# Side-chain changes in a minibinder against a viral tail protein

The target is a tail protein from a viral metagenome, possibly a single domain of it.

Target sequence: MKDFINAIAMLWRRQRYVSLTGSGIICKTPGYLVYAHMIGTFAETSTVAVHDGENSNEEKIVDLKAYYSGADHFVPSLPVPFQRGLYAGFGATATSFTAVIITRRE

Starting binder: GRSLDLVHFQQNPDGTITAYLFLVDDDDPSRVAVFTIVFPSTEVFLNTSDADARRALREAGVDLSDRDFRKFLEAMRAVQELLRNQ

Co-folded model of the target and the binder:
């Protein structure tokens, strides 16, 4: 359904890839979240929560959940603005998280 | 005022093309407004002139500076070229 739609998306500014293996800050400036994924642990339920800000007490904007050795993906139809920064909080047994972002600042 | 920060074009299953313009408030950069323009078909989109684009923006309530309008046009022309090469 969306394969060709994604092919014509205009990327006006350079995307950045950020990968984490534990909870941490993805970005300290405003920007846009374009894509994210997580990897879980075999035979476990794994979670990553993504927050608009610099810690897990700030507004949560994405919840990712994987079962067993699976993965979960966040593929929004539009870039999702974040206003303060971007932080990923790892829950039980999540092993990696990757975000693709566009920052508003050079 | 507001500044154009990001433009995203999407070809929809019904044949329309939607342009999403992300405008940042110059006085409060944490405030992002999203404006849309819907082109009724790929053919209309491909034949959109600069004047047509400026009129469409005005009708959508978007008043871009000349610099931001040129950025929008650059993005639109790049997508038009991509579509012509399919």
């Amino acid at each position: 359904m969306k394969d060709f739609i994604n092919a014509i998306a205009m990327l006006w500014r350079r995307q950045r890839y950020v990968s984490l293996t534990g909870s941490g800050i993805i970005c300290k400036t405003p920007g846009y979240l374009v894509y994210a994924h997580m990897i879980g642990t075999f035979a476990e339920t794994s979670t990553v929560a993504v927050h608009d800000g610099e810690n897990s007490n700030e507004e949560k904007i994405v919840d990712l959940k994987a079962y067993y050795s699976g993965a979960d993906h966040f593929v929004p139809s539009l870039p999702v603005p974040f206003q303060r920064g971007l932080y990923a909080g790892f829950g039980a047994t999540a092993t990696s998280f990757t975000a693709v972002i566009i920052t508003r600042r050079e | 005022g507001r500044s154009l920060d990001l433009v995203h074009f999407q070809q929809n299953p019904d044949g329309t093309i939607t342009a999403y313009l992300f405008l940042v408030d110059d006085d409060d950069p944490s405030r992002v407004a999203v404006f849309t323009i819907v082109f009724p078909s790929t053919e209309v989109f491909l034949n959109t002139s600069d004047a047509d684009a400026r009129r469409a923006l005005r009708e959508a309530g978007v008043d871009l500076s000349d610099r931001d309008f040129r950025k929008f046009l650059e993005a639109m022309r790049a997508v038009q070229e991509l579509l012509r090469n399919q």

All structures and binding outcomes described here are computed predictions, not measurements.

## The first strand and its neighbours

The first trial is Asp5Ala + Leu82Phe. Asp5, on the binder's first strand, forms a salt bridge with the target's Arg13 and both hydrogen-bonds to and rests against its Tyr32; Leu82, on the third helix, grazes the target's Ala7. The pair yields a looser predicted binder. No reliable pose emerges, plausibly because alanine cannot supply aspartate's polar contacts, although Phe82 may contribute.

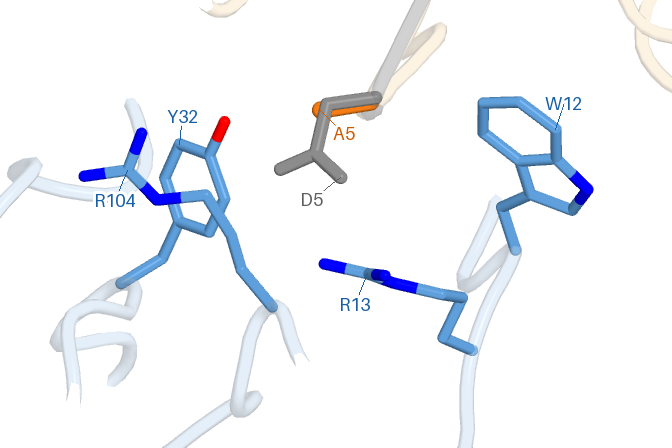
Asp5Ala on the earlier pose near the target's Arg13 and Tyr32, with the old side chain gray, the new one orange and target residues blue. These views use one predicted model apiece and draw its polar contacts as dashes; a bond that most other predictions lack is treated as absent in the text.

In His8Arg + Phe22Tyr, first-strand His8 lies against the target's Ala9, Leu78 and Pro79, and second-strand Phe22 against its Tyr32 and Pro79. Predicted affinity falls. The model cannot place this variant with confidence. A long, charged arginine may suit the nonpolar patch poorly, but the changes are not separated.

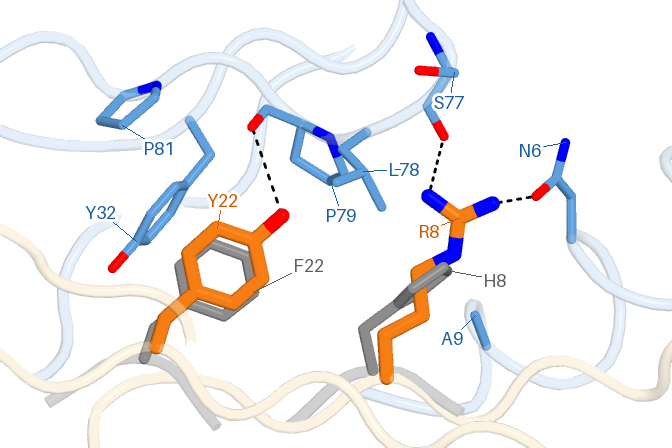
His8Arg + Phe22Tyr near the target's Tyr32, Leu78 and Pro79.

Asp5Ala + Leu6Ala + Leu83Ala shortens Asp5 again, along with Leu6, which meets the target's Tyr32, Pro79 and Ile102, and helical Leu83, which has no stable partner. Binding is expected to weaken. The pose is uncertain, perhaps because polar and hydrophobic contacts around the target's Tyr32 are removed together.

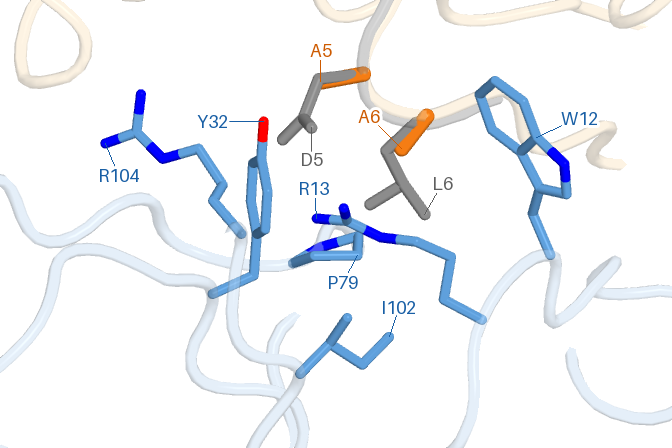
Asp5Ala + Leu6Ala on the earlier pose near the target's Arg13, Tyr32, Pro79 and Ile102.

Asp5His + Phe9Trp replaces the same aspartate and its strand neighbour Phe9, which brushes the target's Ile8, Ala9 and Met10. In silico, this lowers the computed affinity. Again there is no dependable pose. Histidine lacks the negative charge for a salt bridge, though tryptophan's bulk could also matter.

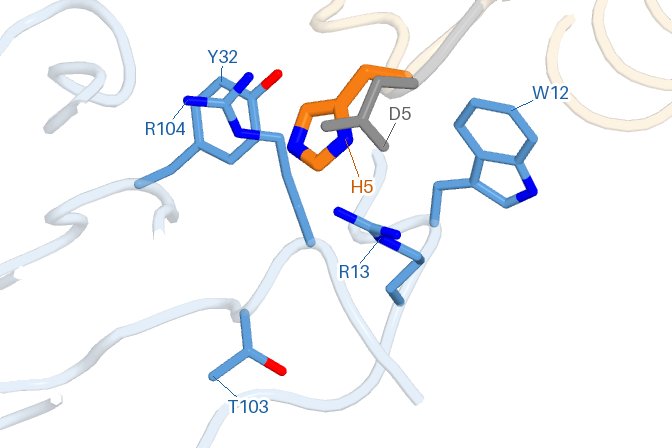
Asp5His on the earlier pose near the target's Arg13 and Tyr32.

His8Val + Arg31Pro returns to the histidine on the target's Ala9, Leu78 and Pro79, and alters Arg31, a loop residue with no lasting contact. The variant is predicted to bind better than the start and becomes the best design so far. Val8 sits on the target's Leu78 and Pro79, and Pro31 just reaches its Gln83. Valine suits both a strand and a nonpolar surface, while proline may stiffen the loop; either could account for the gain.

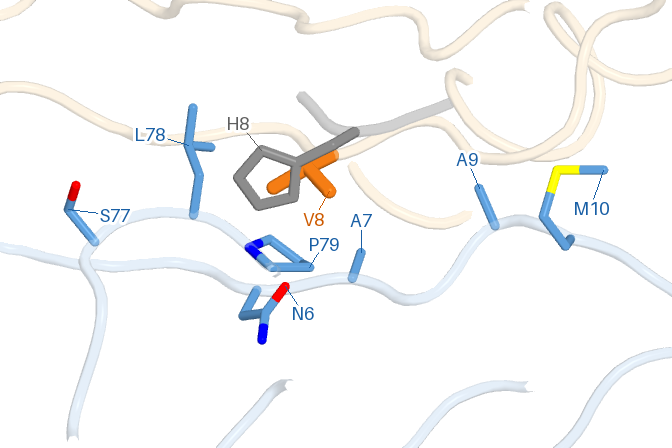
His8Val near the target's Ala9, Leu78 and Pro79.

## The Tyr32 patch and the loop at Arg104

With both changes retained, the next trial is Leu6Phe + Leu83Tyr. The binder's Leu6 now touches the target's Tyr32 and Pro79, and Leu83 its Ile5. The predicted interaction is greatly weakened. Phe6 keeps those partners and adds the target's Met10 and Ile102, while Tyr83 holds no steady contact. The ring at position 6 may fit awkwardly despite its reach, or the lost helix contact may be costly.

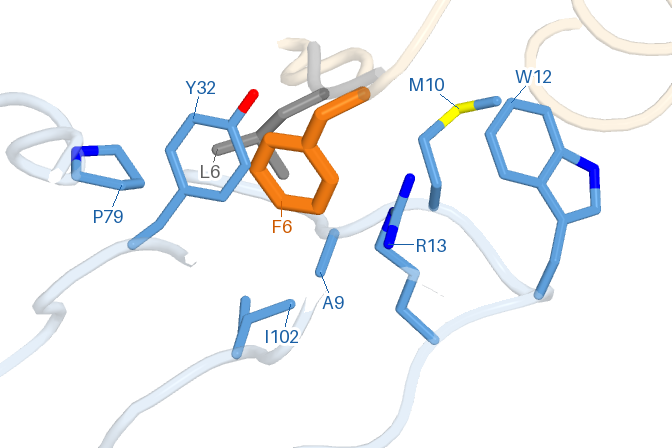
Leu6Phe near the target's Met10, Tyr32, Pro79 and Ile102.

Leu6Lys + Pro29Ala changes that leucine together with loop residue Pro29, which makes a backbone hydrogen bond to the target's Arg104. The result is a much looser predicted binder. No convincing pose is found, and burying a charge against the target's Tyr32 and Pro79 is a likely cause.

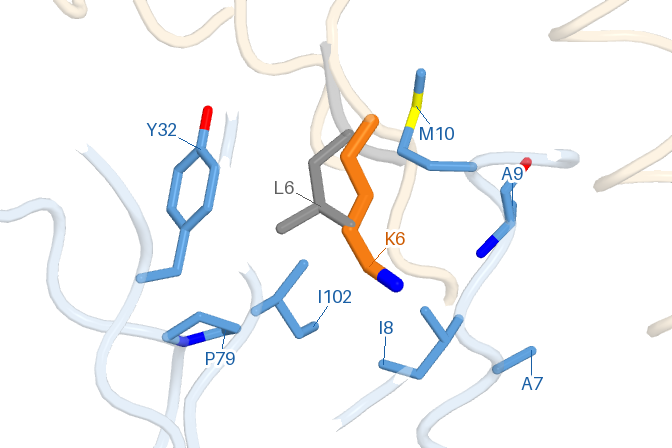
Leu6Lys on the earlier pose near the target's Tyr32, Pro79 and Ile102.

Leu6Phe + Pro29Gln acts on the same two residues and their contacts. Predicted affinity drops sharply. This variant also lacks a trustworthy pose. Both Phe6 variants fare badly, suggesting that the site prefers leucine's shape, although phenylalanine is never tested alone.

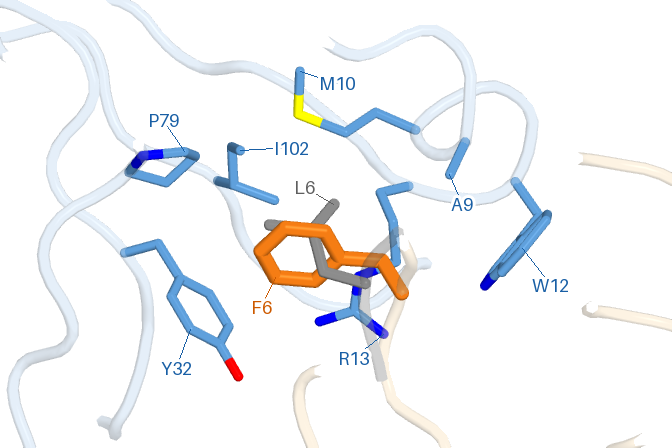
Leu6Phe near the target's Tyr32, Pro79 and Ile102.

Asp5Arg + Pro29Ala + Ala75Leu replaces Asp5, here engaging the target's Arg13, Tyr32 and Arg104, along with Pro29 at the target's Arg104 and helical Ala75, which has no regular contact. Modelled binding weakens greatly. The binder cannot be placed reliably. A positive charge among the target's arginines is probably repelled, in keeping with the losses in every variant lacking Asp5.

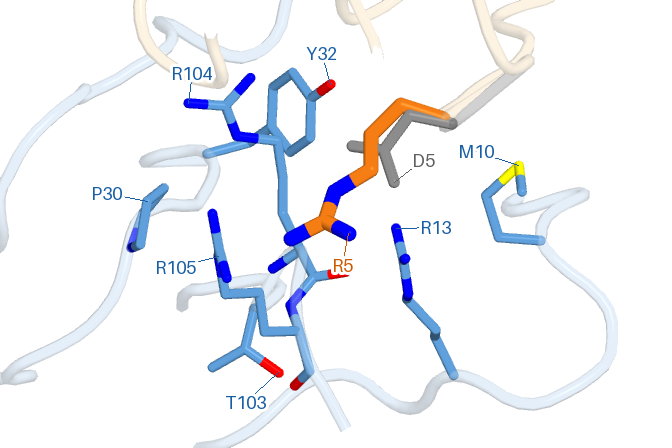
Asp5Arg on the earlier pose near the target's Arg13, Tyr32 and Arg104.

## The third helix and the sheet

In Asn12Ala + Lys71Glu, first-strand Asn12 lightly touches the target's Asp3, and Lys71, on the third helix, leans on its Trp12. The pair raises the computed affinity, and the variant becomes the best design so far. Ala12 meets the target's Phe4, and Glu71 forms a salt bridge with its Arg105. The binder's Asp5 exchanges the target's Arg13 for Arg14 and gains a salt bridge to Arg104. Better charge matching is a reasonable explanation, though Ala12 may share the credit.

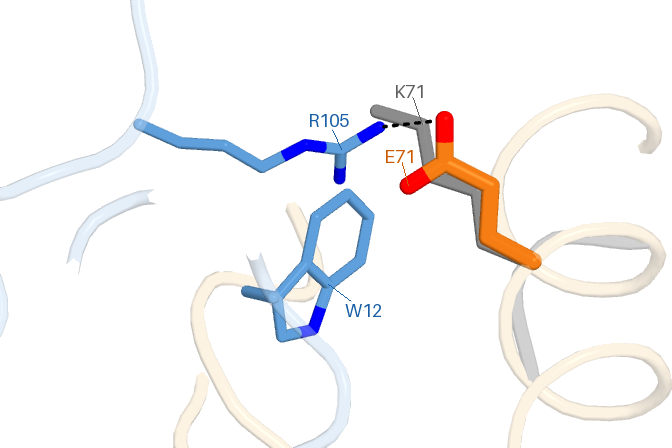
Lys71Glu near the target's Trp12 and Arg105, with the old binder laid onto the new pose.

Gln10Lys + Phe22Tyr + Pro29Glu is made on that design. First-strand Gln10 contacts the target's Phe4 and hydrogen-bonds to its Ser77 backbone, Phe22 rests on its Tyr32, and Pro29 makes the backbone bond to its Arg104. Relative to the best design so far, the variant is predicted to bind better, and all three changes are carried forward.

Lys10 keeps the bond to the target's Ser77 and lies along its Leu78. Tyr22 stays on the target's Tyr32, reaches Pro81 and hydrogen-bonds to the Pro79 backbone, presumably through its added hydroxyl. Glu29 has no persistent partner. No change is isolated, but Tyr22 and the loss of Pro29 are evidently tolerable here, which casts more suspicion on Arg8, Lys6, Phe6 and Arg5 in the earlier losses.

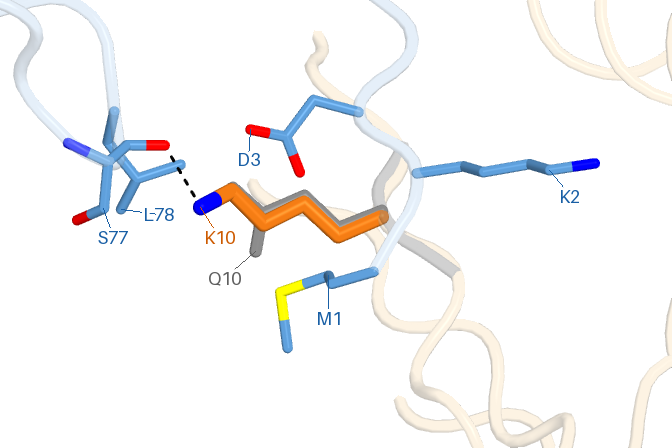
Gln10Lys near the target's Ser77 and Leu78, with the old binder laid onto the new pose.

## Positions away from the contact surface

Asp63Glu + Gln86Ser alters Asp63, a loop residue without stable target contact, and terminal Gln86, which skims the target's Phe4. The predicted interaction is essentially preserved, and neither change is kept. Neither new side chain engages the target, so the glutamine's light touch seems dispensable.

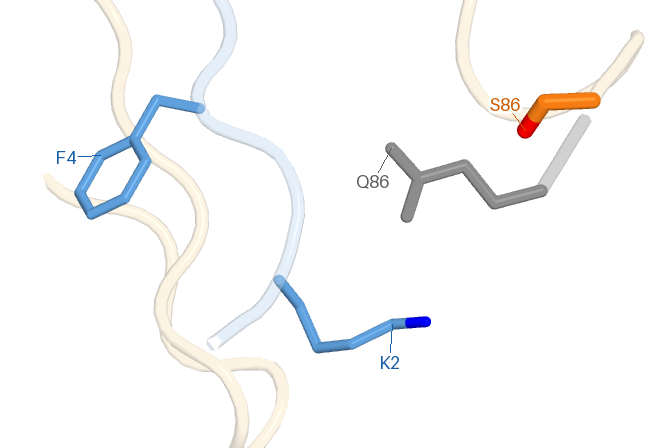
Gln86Ser near the target's Lys2 and Phe4.

Val34Ile + Val44Ala changes the binder's third strand and first helix, at positions with no consistent target contact. It yields a predicted binder about equivalent to the best design so far and is not adopted. The new residues also stay clear. The pose shifts, bringing the binder's Val8, Pro13 and Tyr22 against the target's Ile8, Asp3 and Pro79 respectively, without evident benefit.

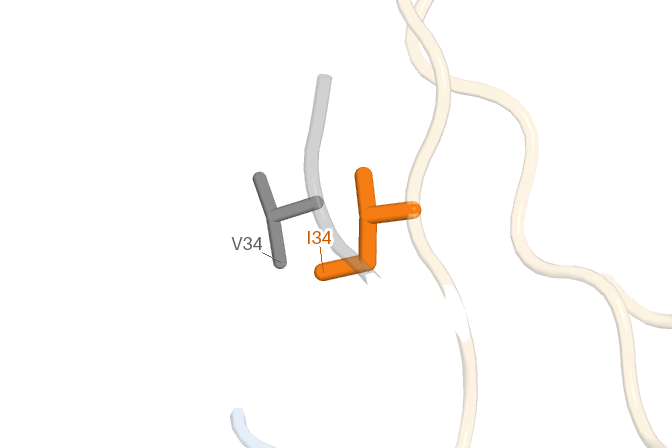
Val34Ile, with no target residue close enough to be drawn.

Leu21Val + Gln80Glu affects the second strand and third helix, again where neither residue steadily meets the target. Predicted affinity falls steeply. The new side chains remain out of contact, but the binder's Asp5 and Val24 no longer rest on the target's Arg104, and Tyr22 leaves its Pro81. The binder's Glu29 gains a salt bridge to that arginine and Pro31 meets the target's Pro81 and Gln83, apparently without compensating.

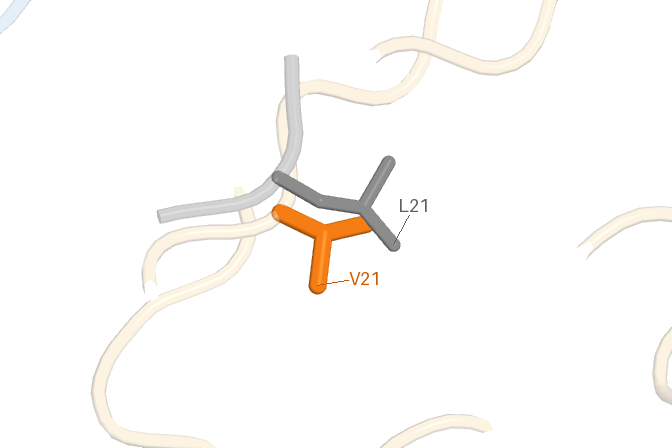
Leu21Val, with no target residue close enough to be drawn.

Leu21Val + Asp63Glu + Gln86Ser combines changes at two non-contacting residues with one at the glutamine beside the target's Phe4. Binding is expected to weaken greatly. None of the new residues holds a target contact. The binder's Asp5 loses the target's Arg104, which pairs with Glu29, and Val8 leaves the target's Leu78. Because the other two changes were neutral together, Leu21Val is the likely cause. Direct contact does not explain this; leucine may support the sheet from within the binder.

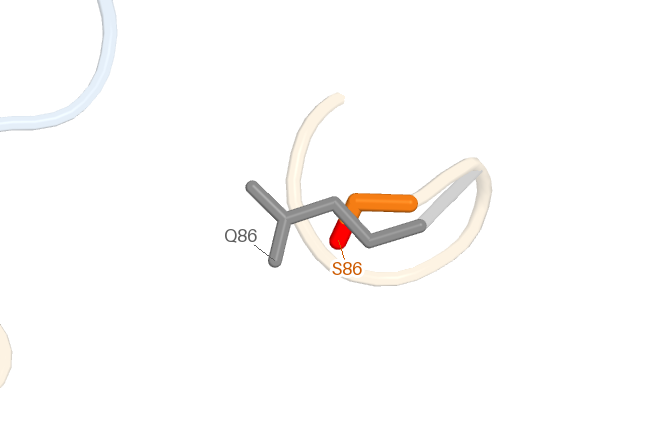
Gln86Ser with the old binder laid onto the new pose and no target residue close enough to be drawn.

Val44Ala + Gln86Ser pairs the non-contacting Val44 with the glutamine that grazes the target's Phe4. Computed affinity is little altered, and the best design so far stands. Neither replacement settles against the target, consistent with their earlier neutral results.

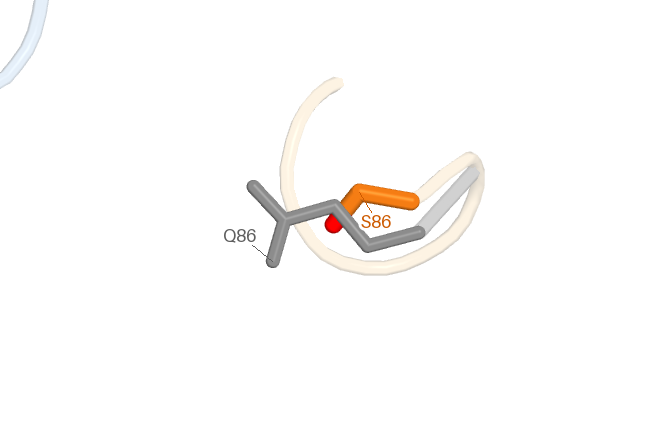
Gln86Ser with the old binder laid onto the new pose and no target residue near enough to appear.

## The interface as a whole

The best design overall carries His8Val + Gln10Lys + Asn12Ala + Phe22Tyr + Pro29Glu + Arg31Pro + Lys71Glu. It is predicted to bind far better than the start, with a confidently modelled interface.

Final binder: GRSLDLVVFKQAPDGTITAYLYLVDDDDESPVAVFTIVFPSTEVFLNTSDADARRALREAGVDLSDRDFREFLEAMRAVQELLRNQ

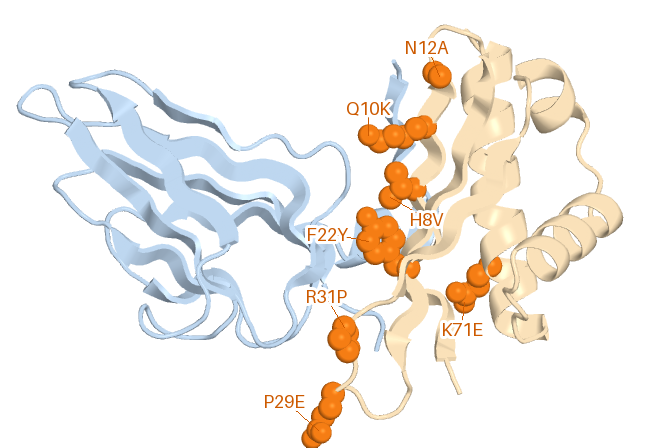
The final complex, with the target pale blue, the binder pale orange and side chains that differ from the start as orange spheres.

The predictions favor a nonpolar face on the target's Tyr32, Leu78, Pro79, Pro81 and Ile102. The binder supplies it with leucine at 6, compact valines at 8 and 32, and tyrosines at 20 and 22. Tyr22 and Lys10 add hydrogen bonds to the target's backbone, and Leu83 rests on its Phe4.

They also favor acidic side chains facing the target's arginines. The binder's Asp5 bridges Arg14 and Arg104 while hydrogen-bonding to Tyr32, its Asp28 pairs with Arg104, and its Asp68 and Glu71 pair with Arg105. The binder's Arg67 remains a like charge near Arg105, with untested effect.

Positions 34, 44, 63 and 86 appear tolerant of the changes tried. With the caveat that changes always came in groups, the predictions argue against replacing Asp5, putting a positive charge at 6 or 8, enlarging Leu6 to phenylalanine, or shortening Leu21, even though it makes no steady contact with the target.